The target was a HEPN domain-containing protein from unclassified Acidobacteriota, possibly a single domain of it.

Target sequence: MSPKLEIAKRRIQRAHDTLKEGDLLIAARHWRGALNRVYYAAFYAARALLATQDLDAGRHSGVIALFQQHFVKTGIVPANVAKALPYAFEARQTSDYADVAEPGEEEVNALQMSVRAFVAACARFVEQQIVEEK

Starting minibinder sequence: MSEVDEVEEVVDQYGFAVLQFGDRYLLVFFRERESDGSPRYSLSAYKDDERILRIEFSRDDLREVIRVSIEVFRRLARQ

This is the structural model for those sequences.
Amino acid sequence: MSPKLEIAKRRIQRAHDTLKEGDLLIAARHWRGALNRVYYAAFYAARALLATQDLDAGRHSGVIALFQQHFVKTGIVPANVAKALPYAFEARQTSDYADVAEPGEEEVNALQMSVRAFVAACARFVEQQIVEEK
Amino acid sequence: MSEVDEVEEVVDQYGFAVLQFGDRYLLVFFRERESDGSPRYSLSAYKDDERILRIEFSRDDLREVIRVSIEVFRRLARQ
Repeated sequence: MSPKLEIAKRRIQRAHDTLKEGDLLIAARHWRGALNRVYYAAFYAARALLATQDLDAGRHSGVIALFQQHFVKTGIVPANVAKALPYAFEARQTSDYADVAEPGEEEVNALQMSVRAFVAACARFVEQQIVEEK
Repeated sequence: MSEVDEVEEVVDQYGFAVLQFGDRYLLVFFRERESDGSPRYSLSAYKDDERILRIEFSRDDLREVIRVSIEVFRRLARQ
């Protein structure tokens, strides 16, 4: 397996582990922390796909822009699933700056569900690339 | 097709559009629906991954918000 696919596979595993951390924080009703973990799960999954194309960026905004260009605009990840990434980024921003009410259970659970679908779609793409390499 | 037309089409087709200006600025447009089914839009702008602007607007303002935001943030990114 090529080095870029090994990196991508590791980033997908990190995304799954980060979702589990989010689950624990949701169960403990720590909504701000849960949003943080949910966003980073999406972020690591996006970086996994970027790795399959030897792409990276130094800023979160760069990761989001490259993902849009290479995986959403191309149709590789359906737009309704891909929307989870910028939505999670926005939700984390609002939570971190505390000039808006803390997120509630319903918002956090909905975003977690959307990010699960996003991570799953990214994982399937990485597995497909591994199979096609063989 | 103009840059404004392309962004409008993406927002209306996909429900969101992402634009980057230099390495510091990101714009995200979202399309939502009101309870009556009419579309509502938002723009969030980020500098160095921090949100610096969020506005909500109607379909009637969509093209103008796209045009002005591109002009402003392209200029900011050159400084």

All structures and binding effects described here were computed, and confirming them would take experiments.

Candidate 1 changed binder aspartate 23 to glutamate, and predicted binding was essentially unchanged from the starting design, which remained the template (the best design so far). In this loop, Asp23 had hydrogen-bonded through its backbone to target Arg59, whereas Glu23 only grazed Arg59 and Ser61. A hydrogen bond from binder Glu32 to target Tyr87 also disappeared, so neither bond appeared essential.

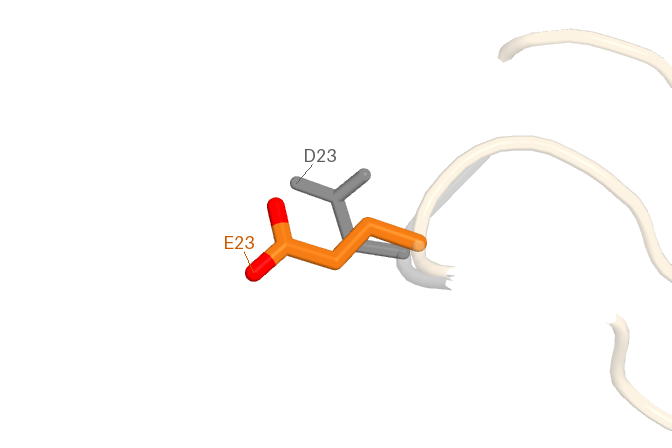
Aspartate 23 to glutamate, with the old side chain in gray and the new in orange; target residues, blue in the close-ups, were too distant to draw here. Here and below, any dashes link polar atoms that lie close in one sampled model; only those that persist from model to model count as bonds in the text.

Candidate 2, phenylalanine 30 to isoleucine, underperformed the template in silico. From the binder's second strand, Phe30 had covered target Lys83, Pro86 and Tyr87, but Ile30 reached only Tyr87. Binder Phe16 also lost contact with target Gln68. A smaller, branched side chain probably could not replace the broad face of the ring.

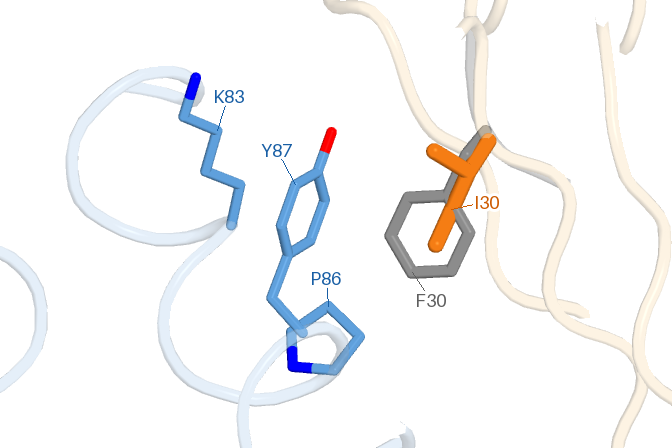
Phenylalanine 30 to isoleucine, with target Lys83, Pro86 and Tyr87.

Candidate 3 combined leucine 26 to phenylalanine with phenylalanine 30 to tyrosine, and predicted binding was reduced. Phe26, also on the second strand, kept the leucine's contacts with target Ser61 and Ile64 and added Phe89. Tyr30 hydrogen-bonded to the backbone of target Pro86 but no longer touched Lys83. The binder's first helix gained contacts while its first strand lost some, suggesting a shifted fit that could not be assigned to either substitution alone.

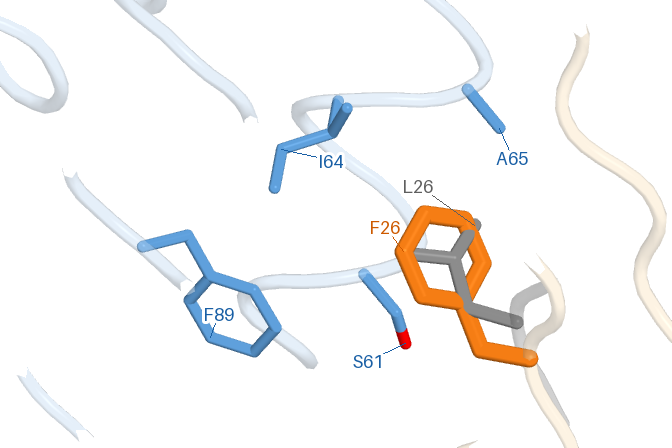
Leucine 26 to phenylalanine, with target Ser61, Ile64, Ala65 and Phe89.

With arginine 51 changed to lysine, candidate 4 performed on a par with the template in silico. Lys51, on the fourth strand, preserved the salt bridge to target Glu90 and the hydrogen bond to Thr94. The arginine's close packing against Glu90 and its backbone bond to Gln93 were lost at no evident cost.

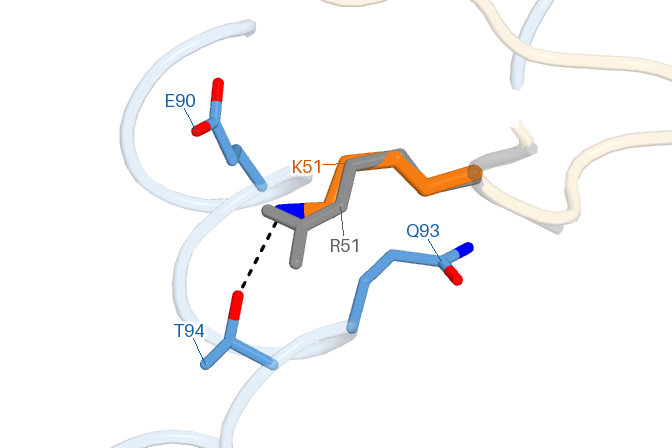
Arginine 51 to lysine, with target Glu90, Gln93 and Thr94.

Tyrosine 14 to valine, in candidate 5, also left predicted binding about the same. Both residues rested against target Ala79 from the binder's first helix, so this contact did not seem to require an aromatic ring.

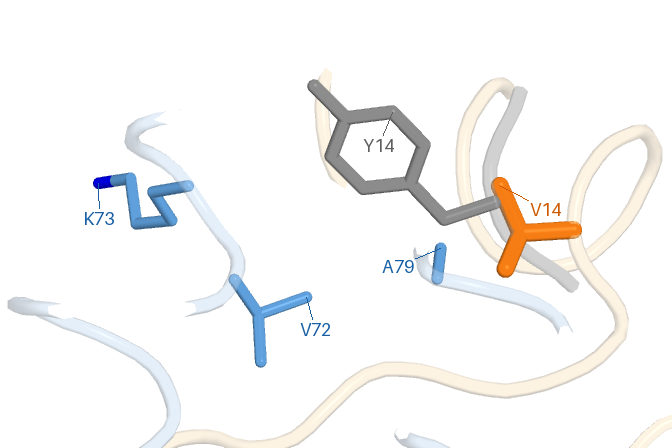
Tyrosine 14 to valine, with target Val72, Lys73 and Ala79.

Candidate 6 changed glutamine 20 to leucine and outperformed the template in silico. On the first strand, both side chains lay against target Ala65. Leucine plausibly made the better partner for the alanine's methyl group because it carried no polar amide to be shielded from water. The gain came despite loss of the hydrogen bonds from binder Asp23 and Glu32, and this candidate became the template.

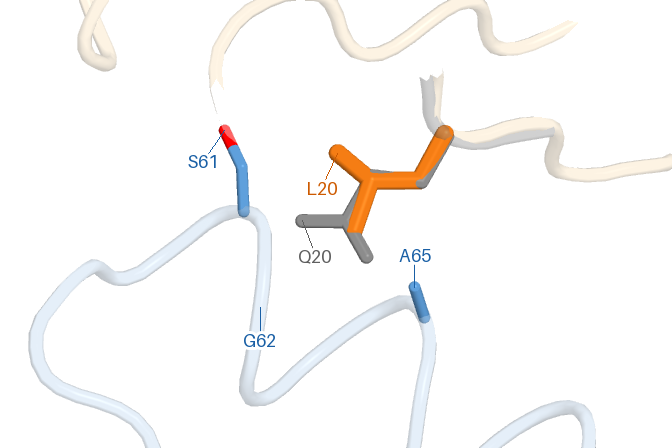
Glutamine 20 to leucine, with target Ser61, Gly62 and Ala65.

Predicted binding fell in candidate 7, which changed phenylalanine 30 to leucine. Leu30 touched target Tyr87 and Glu90 but gave up Lys83 and Pro86. Binder Val18 also drew away from target Ala65 and Gln68, and binder Leu26 from Ile64. As with isoleucine, hydrophobicity alone seemed insufficient without the ring's shape and reach.

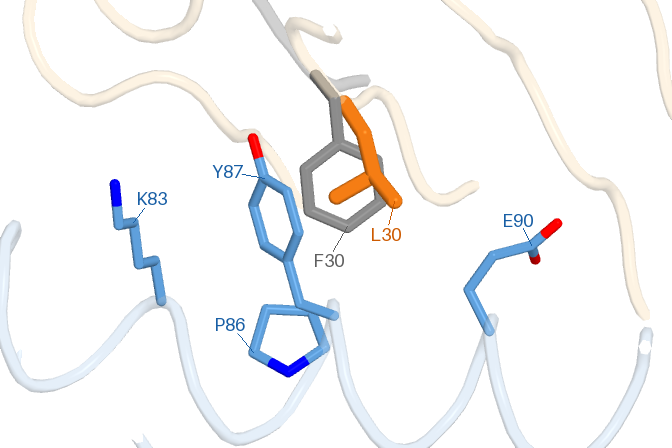
Phenylalanine 30 to leucine, with target Lys83, Pro86, Tyr87 and Glu90.

Candidate 8 carried leucine 26 to phenylalanine on its own and underperformed in silico. The ring again added target Phe89 to the contacts with Ser61 and Ile64. Although the binder's first helix picked up target Lys73, binder Phe16, Val18 and Asp48 lost packing against Ala79, Ile64 and Arg59, respectively. The bulkier side chain may have displaced the sheet, outweighing what it gained locally.

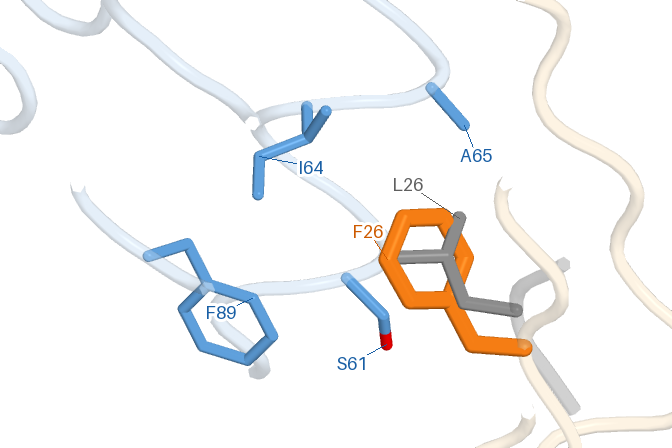
Leucine 26 to phenylalanine, with target Ser61, Ile64, Ala65 and Phe89.

In candidate 9, tyrosine 25 to phenylalanine made no appreciable difference to predicted binding. Neither residue at this second-strand position had a persistent contact with the target, so removing the hydroxyl took nothing from the interface.

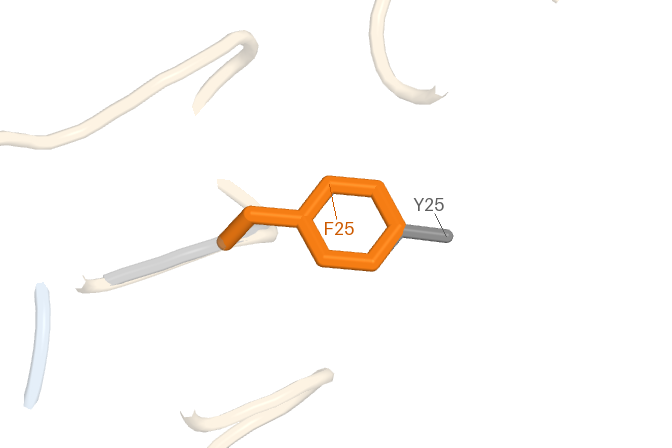
Tyrosine 25 to phenylalanine, with no target residue near enough to draw.

Candidate 10 paired leucine 26 to valine with arginine 51 to methionine, and predicted binding was sharply reduced. The shorter Val26 retained target Ser61 but lost Ile64, as did binder Val18. Met51 lay against target Glu90, Gln93 and Thr94, without the arginine's salt bridge to Glu90 or hydrogen bond to Thr94. Either poorer hydrophobic packing or the lost polar interactions could have contributed.

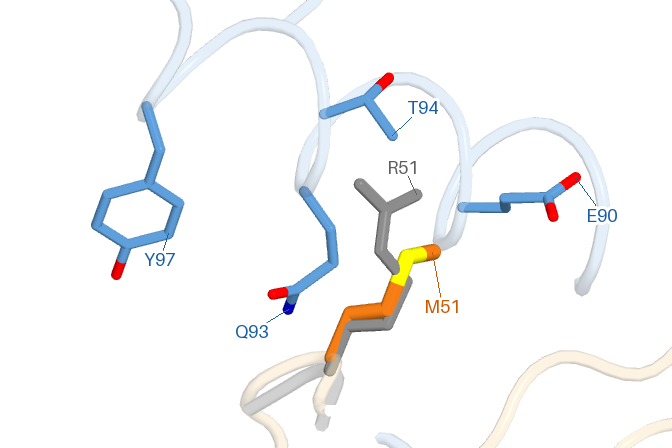
Arginine 51 to methionine, with target Glu90, Gln93, Thr94 and Tyr97.

Changing phenylalanine 30 to glutamate and aspartate 49 to asparagine gave candidate 11, which underperformed by a wide margin in silico. The binder could not be placed reliably, so its new contacts were unknown. In the template, Phe30 had covered target Lys83, Pro86 and Tyr87, while the loop residue Asp49 had hydrogen-bonded to the Ser61 side chain and the backbone of His60 and Ser61. Exposed backbone amides at the start of a helix generally suit a carboxylate. Neutralizing it, putting a charge in place of the ring, or both may have undone the interface.

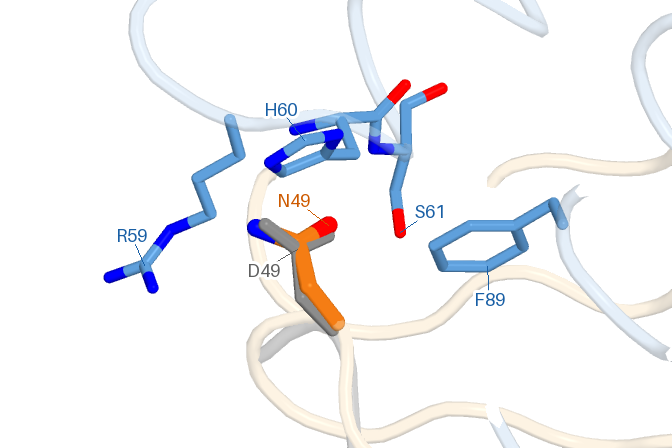
Aspartate 49 to asparagine, with the variant laid onto the earlier design's pose beside target Arg59, His60, Ser61 and Phe89.

Candidate 12, tyrosine 14 to aspartate, improved predicted binding and became the template. Asp14 touched target Ala79 just as the tyrosine had, so the contacts did not explain the gain. Because valine had been neutral, the negative charge may have mattered more than the smaller size, although no salt bridge was seen.

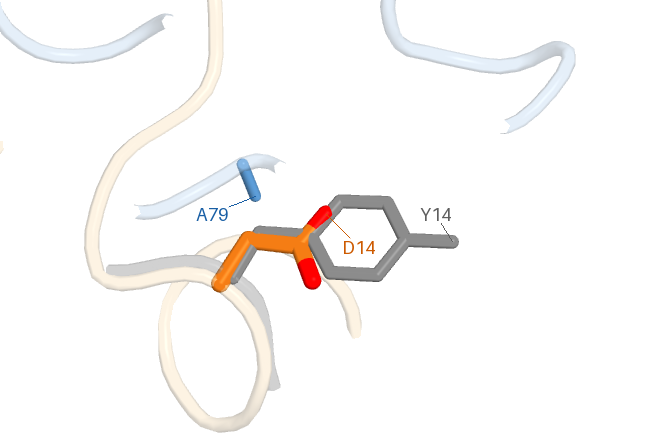
Tyrosine 14 to aspartate, with target Ala79.

Candidate 13 combined phenylalanine 16 to tyrosine with arginine 51 to methionine and outperformed the template in silico. On the first strand, Tyr16 kept the ring's contacts with target Gln68, Ala79, Lys83 and Pro86, lost Ala82, and added a hydrogen bond to Gln68. Met51 exchanged the arginine's interactions with Glu90 and Thr94 for packing and a backbone hydrogen bond with Gln93. Neither substitution could be credited alone, but the result showed that methionine was compatible with a good design, casting more suspicion on Val26 in candidate 10. Both were carried into the new template.

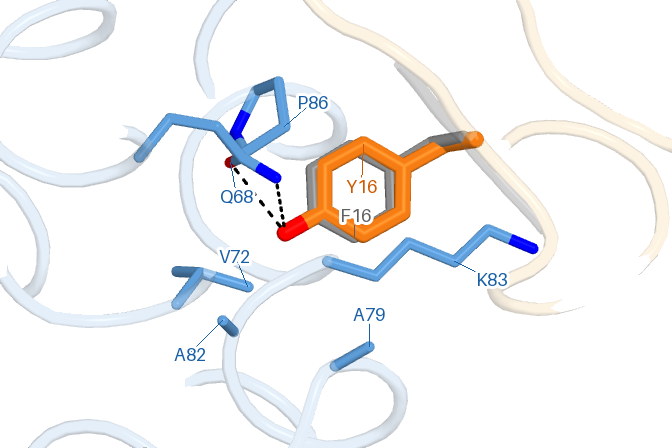
Phenylalanine 16 to tyrosine, with target Gln68, Val72, Ala79, Ala82, Lys83 and Pro86.

Leucine 26 to histidine and arginine 31 to lysine, together in candidate 14, greatly reduced predicted binding. In this template Leu26 reached target Ser61, Ile64 and Phe89, whereas His26 touched only Ser61. Lys31 made a backbone hydrogen bond to target Lys83 where the arginine had no lasting contact, and binder Tyr16 lost its contact with Ala79. A polar ring facing a hydrophobic patch was the likelier cause, though it was not tested separately.

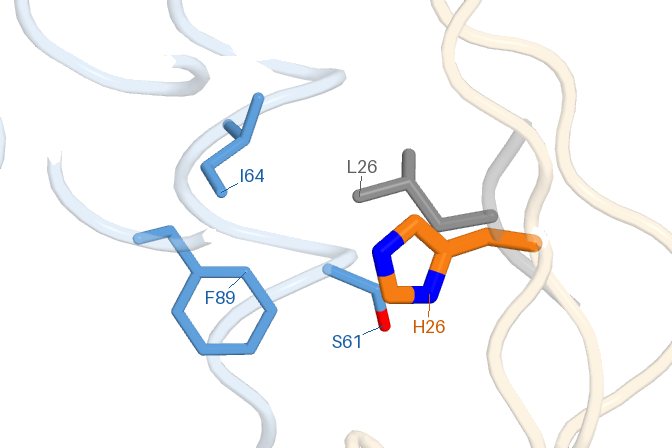
Leucine 26 to histidine, with target Ser61, Ile64 and Phe89.

Candidate 15 changed arginine 54 to proline and fell far below the template in silico. Arg54 had formed a salt bridge from the fourth strand to target Glu90, and the variant yielded no dependable binding geometry. Proline both removed the charge and lacked the backbone amide hydrogen used in strand pairing, so damage to the binder's sheet may have mattered as much as the lost bridge.

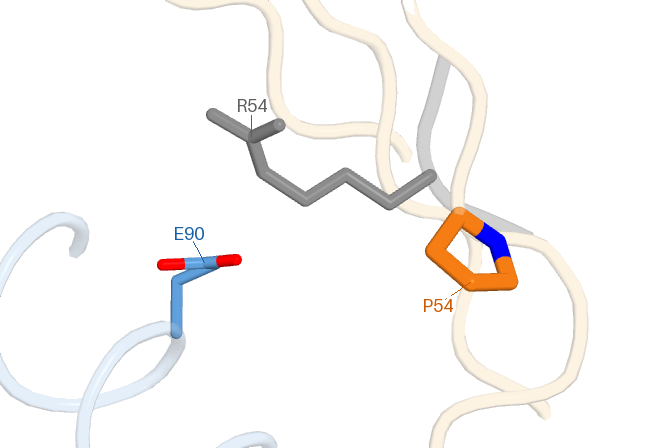
Arginine 54 to proline, with target Glu90.

Aspartate 49 to glutamine, in candidate 16, caused a large drop in predicted binding. Gln49 retained the hydrogen bonds to target His60, Ser61 and Gln93, but no longer nestled against His60, and binder Met51 lost its backbone bond to Gln93. These modest changes did not fully account for the drop. A longer, neutral amide probably suited the helix start beside Arg59 less well than a compact carboxylate, consistent with candidate 11.

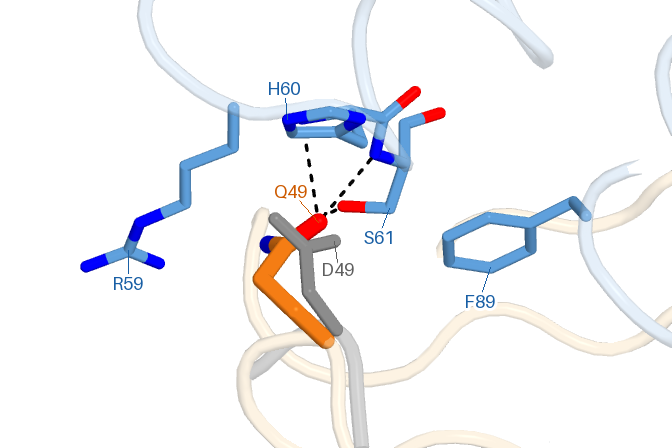
Aspartate 49 to glutamine, with target Arg59, His60, Ser61 and Phe89.

Candidate 17, with tyrosine 16 to phenylalanine and phenylalanine 30 to alanine, underperformed in silico. Phe16 regained target Ala82 but gave up the hydrogen bond to Gln68. Ala30 kept Tyr87 and lost Pro86, while binder Met51 parted from target Gln93. The two effects could not be separated, although replacing Phe30 with isoleucine or leucine had likewise uncovered Pro86.

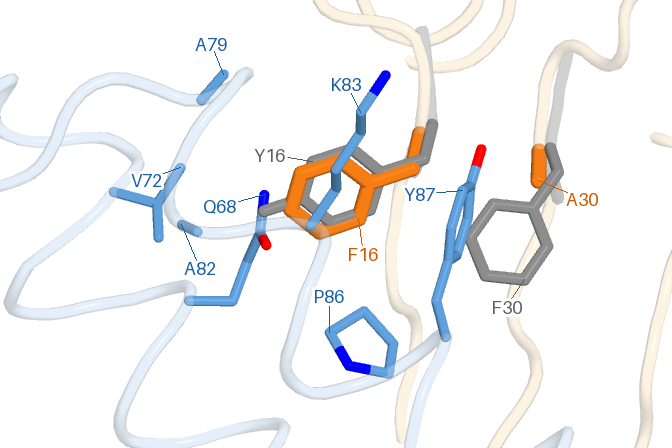
Tyrosine 16 to phenylalanine and phenylalanine 30 to alanine, with target Gln68, Val72, Ala79, Ala82, Lys83, Pro86 and Tyr87.

Candidate 18 returned aspartate 14 to tyrosine, and predicted binding was reduced. The contact with target Ala79 persisted and again offered no explanation, but the reversal supported the preference for aspartate in a second sequence background.

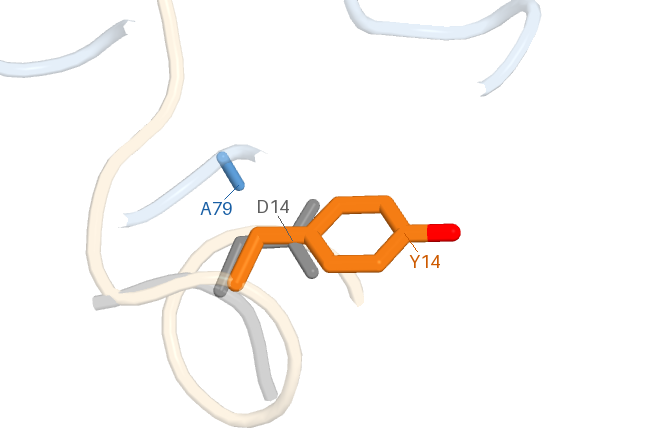
Aspartate 14 to tyrosine, with target Ala79.

Candidate 13 was therefore the best design overall, carrying Asp14, Tyr16, Leu20 and Met51. It far outperformed the starting design in silico, and its interface was predicted with confidence.

Final minibinder sequence: MSEVDEVEEVVDQDGYAVLLFGDRYLLVFFRERESDGSPRYSLSAYKDDEMILRIEFSRDDLREVIRVSIEVFRRLARQ

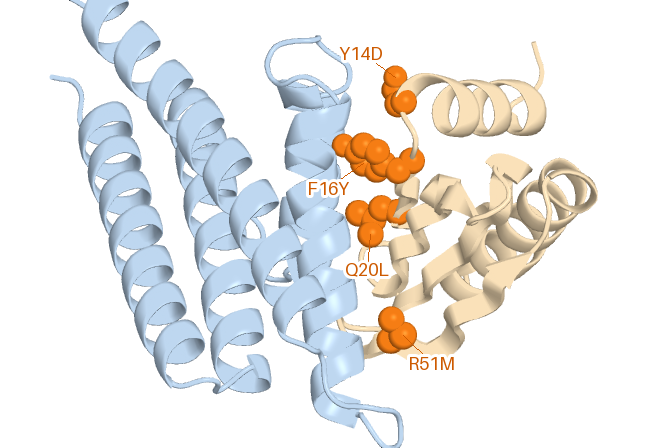
The final complex, with the target in pale blue, the binder in pale orange and the side chains that differ from the start as orange spheres.

Overall, the predictions favored a sheet presenting well-sized hydrophobic side chains to the target's helices. They preferred leucine at binder position 20 against target Ala65, leucine at 26 against Ile64 and Phe89, and phenylalanine at 30 over Pro86 and Tyr87. Position 16 held an aromatic ring between target Gln68 and Pro86, with tyrosine favored in combination with Met51, which did without a salt bridge. Among polar residues, the predictions favored aspartate at 49 beside target Arg59, His60 and Ser61, aspartate at 14 near Ala79, and keeping Arg54 opposite Glu90. Binder positions 23 and 25 tolerated conservative changes. The changes to avoid were a bulkier residue at 26 and probably a smaller or polar one, loss of the ring at 30, a neutral amide at 49, and proline at 54.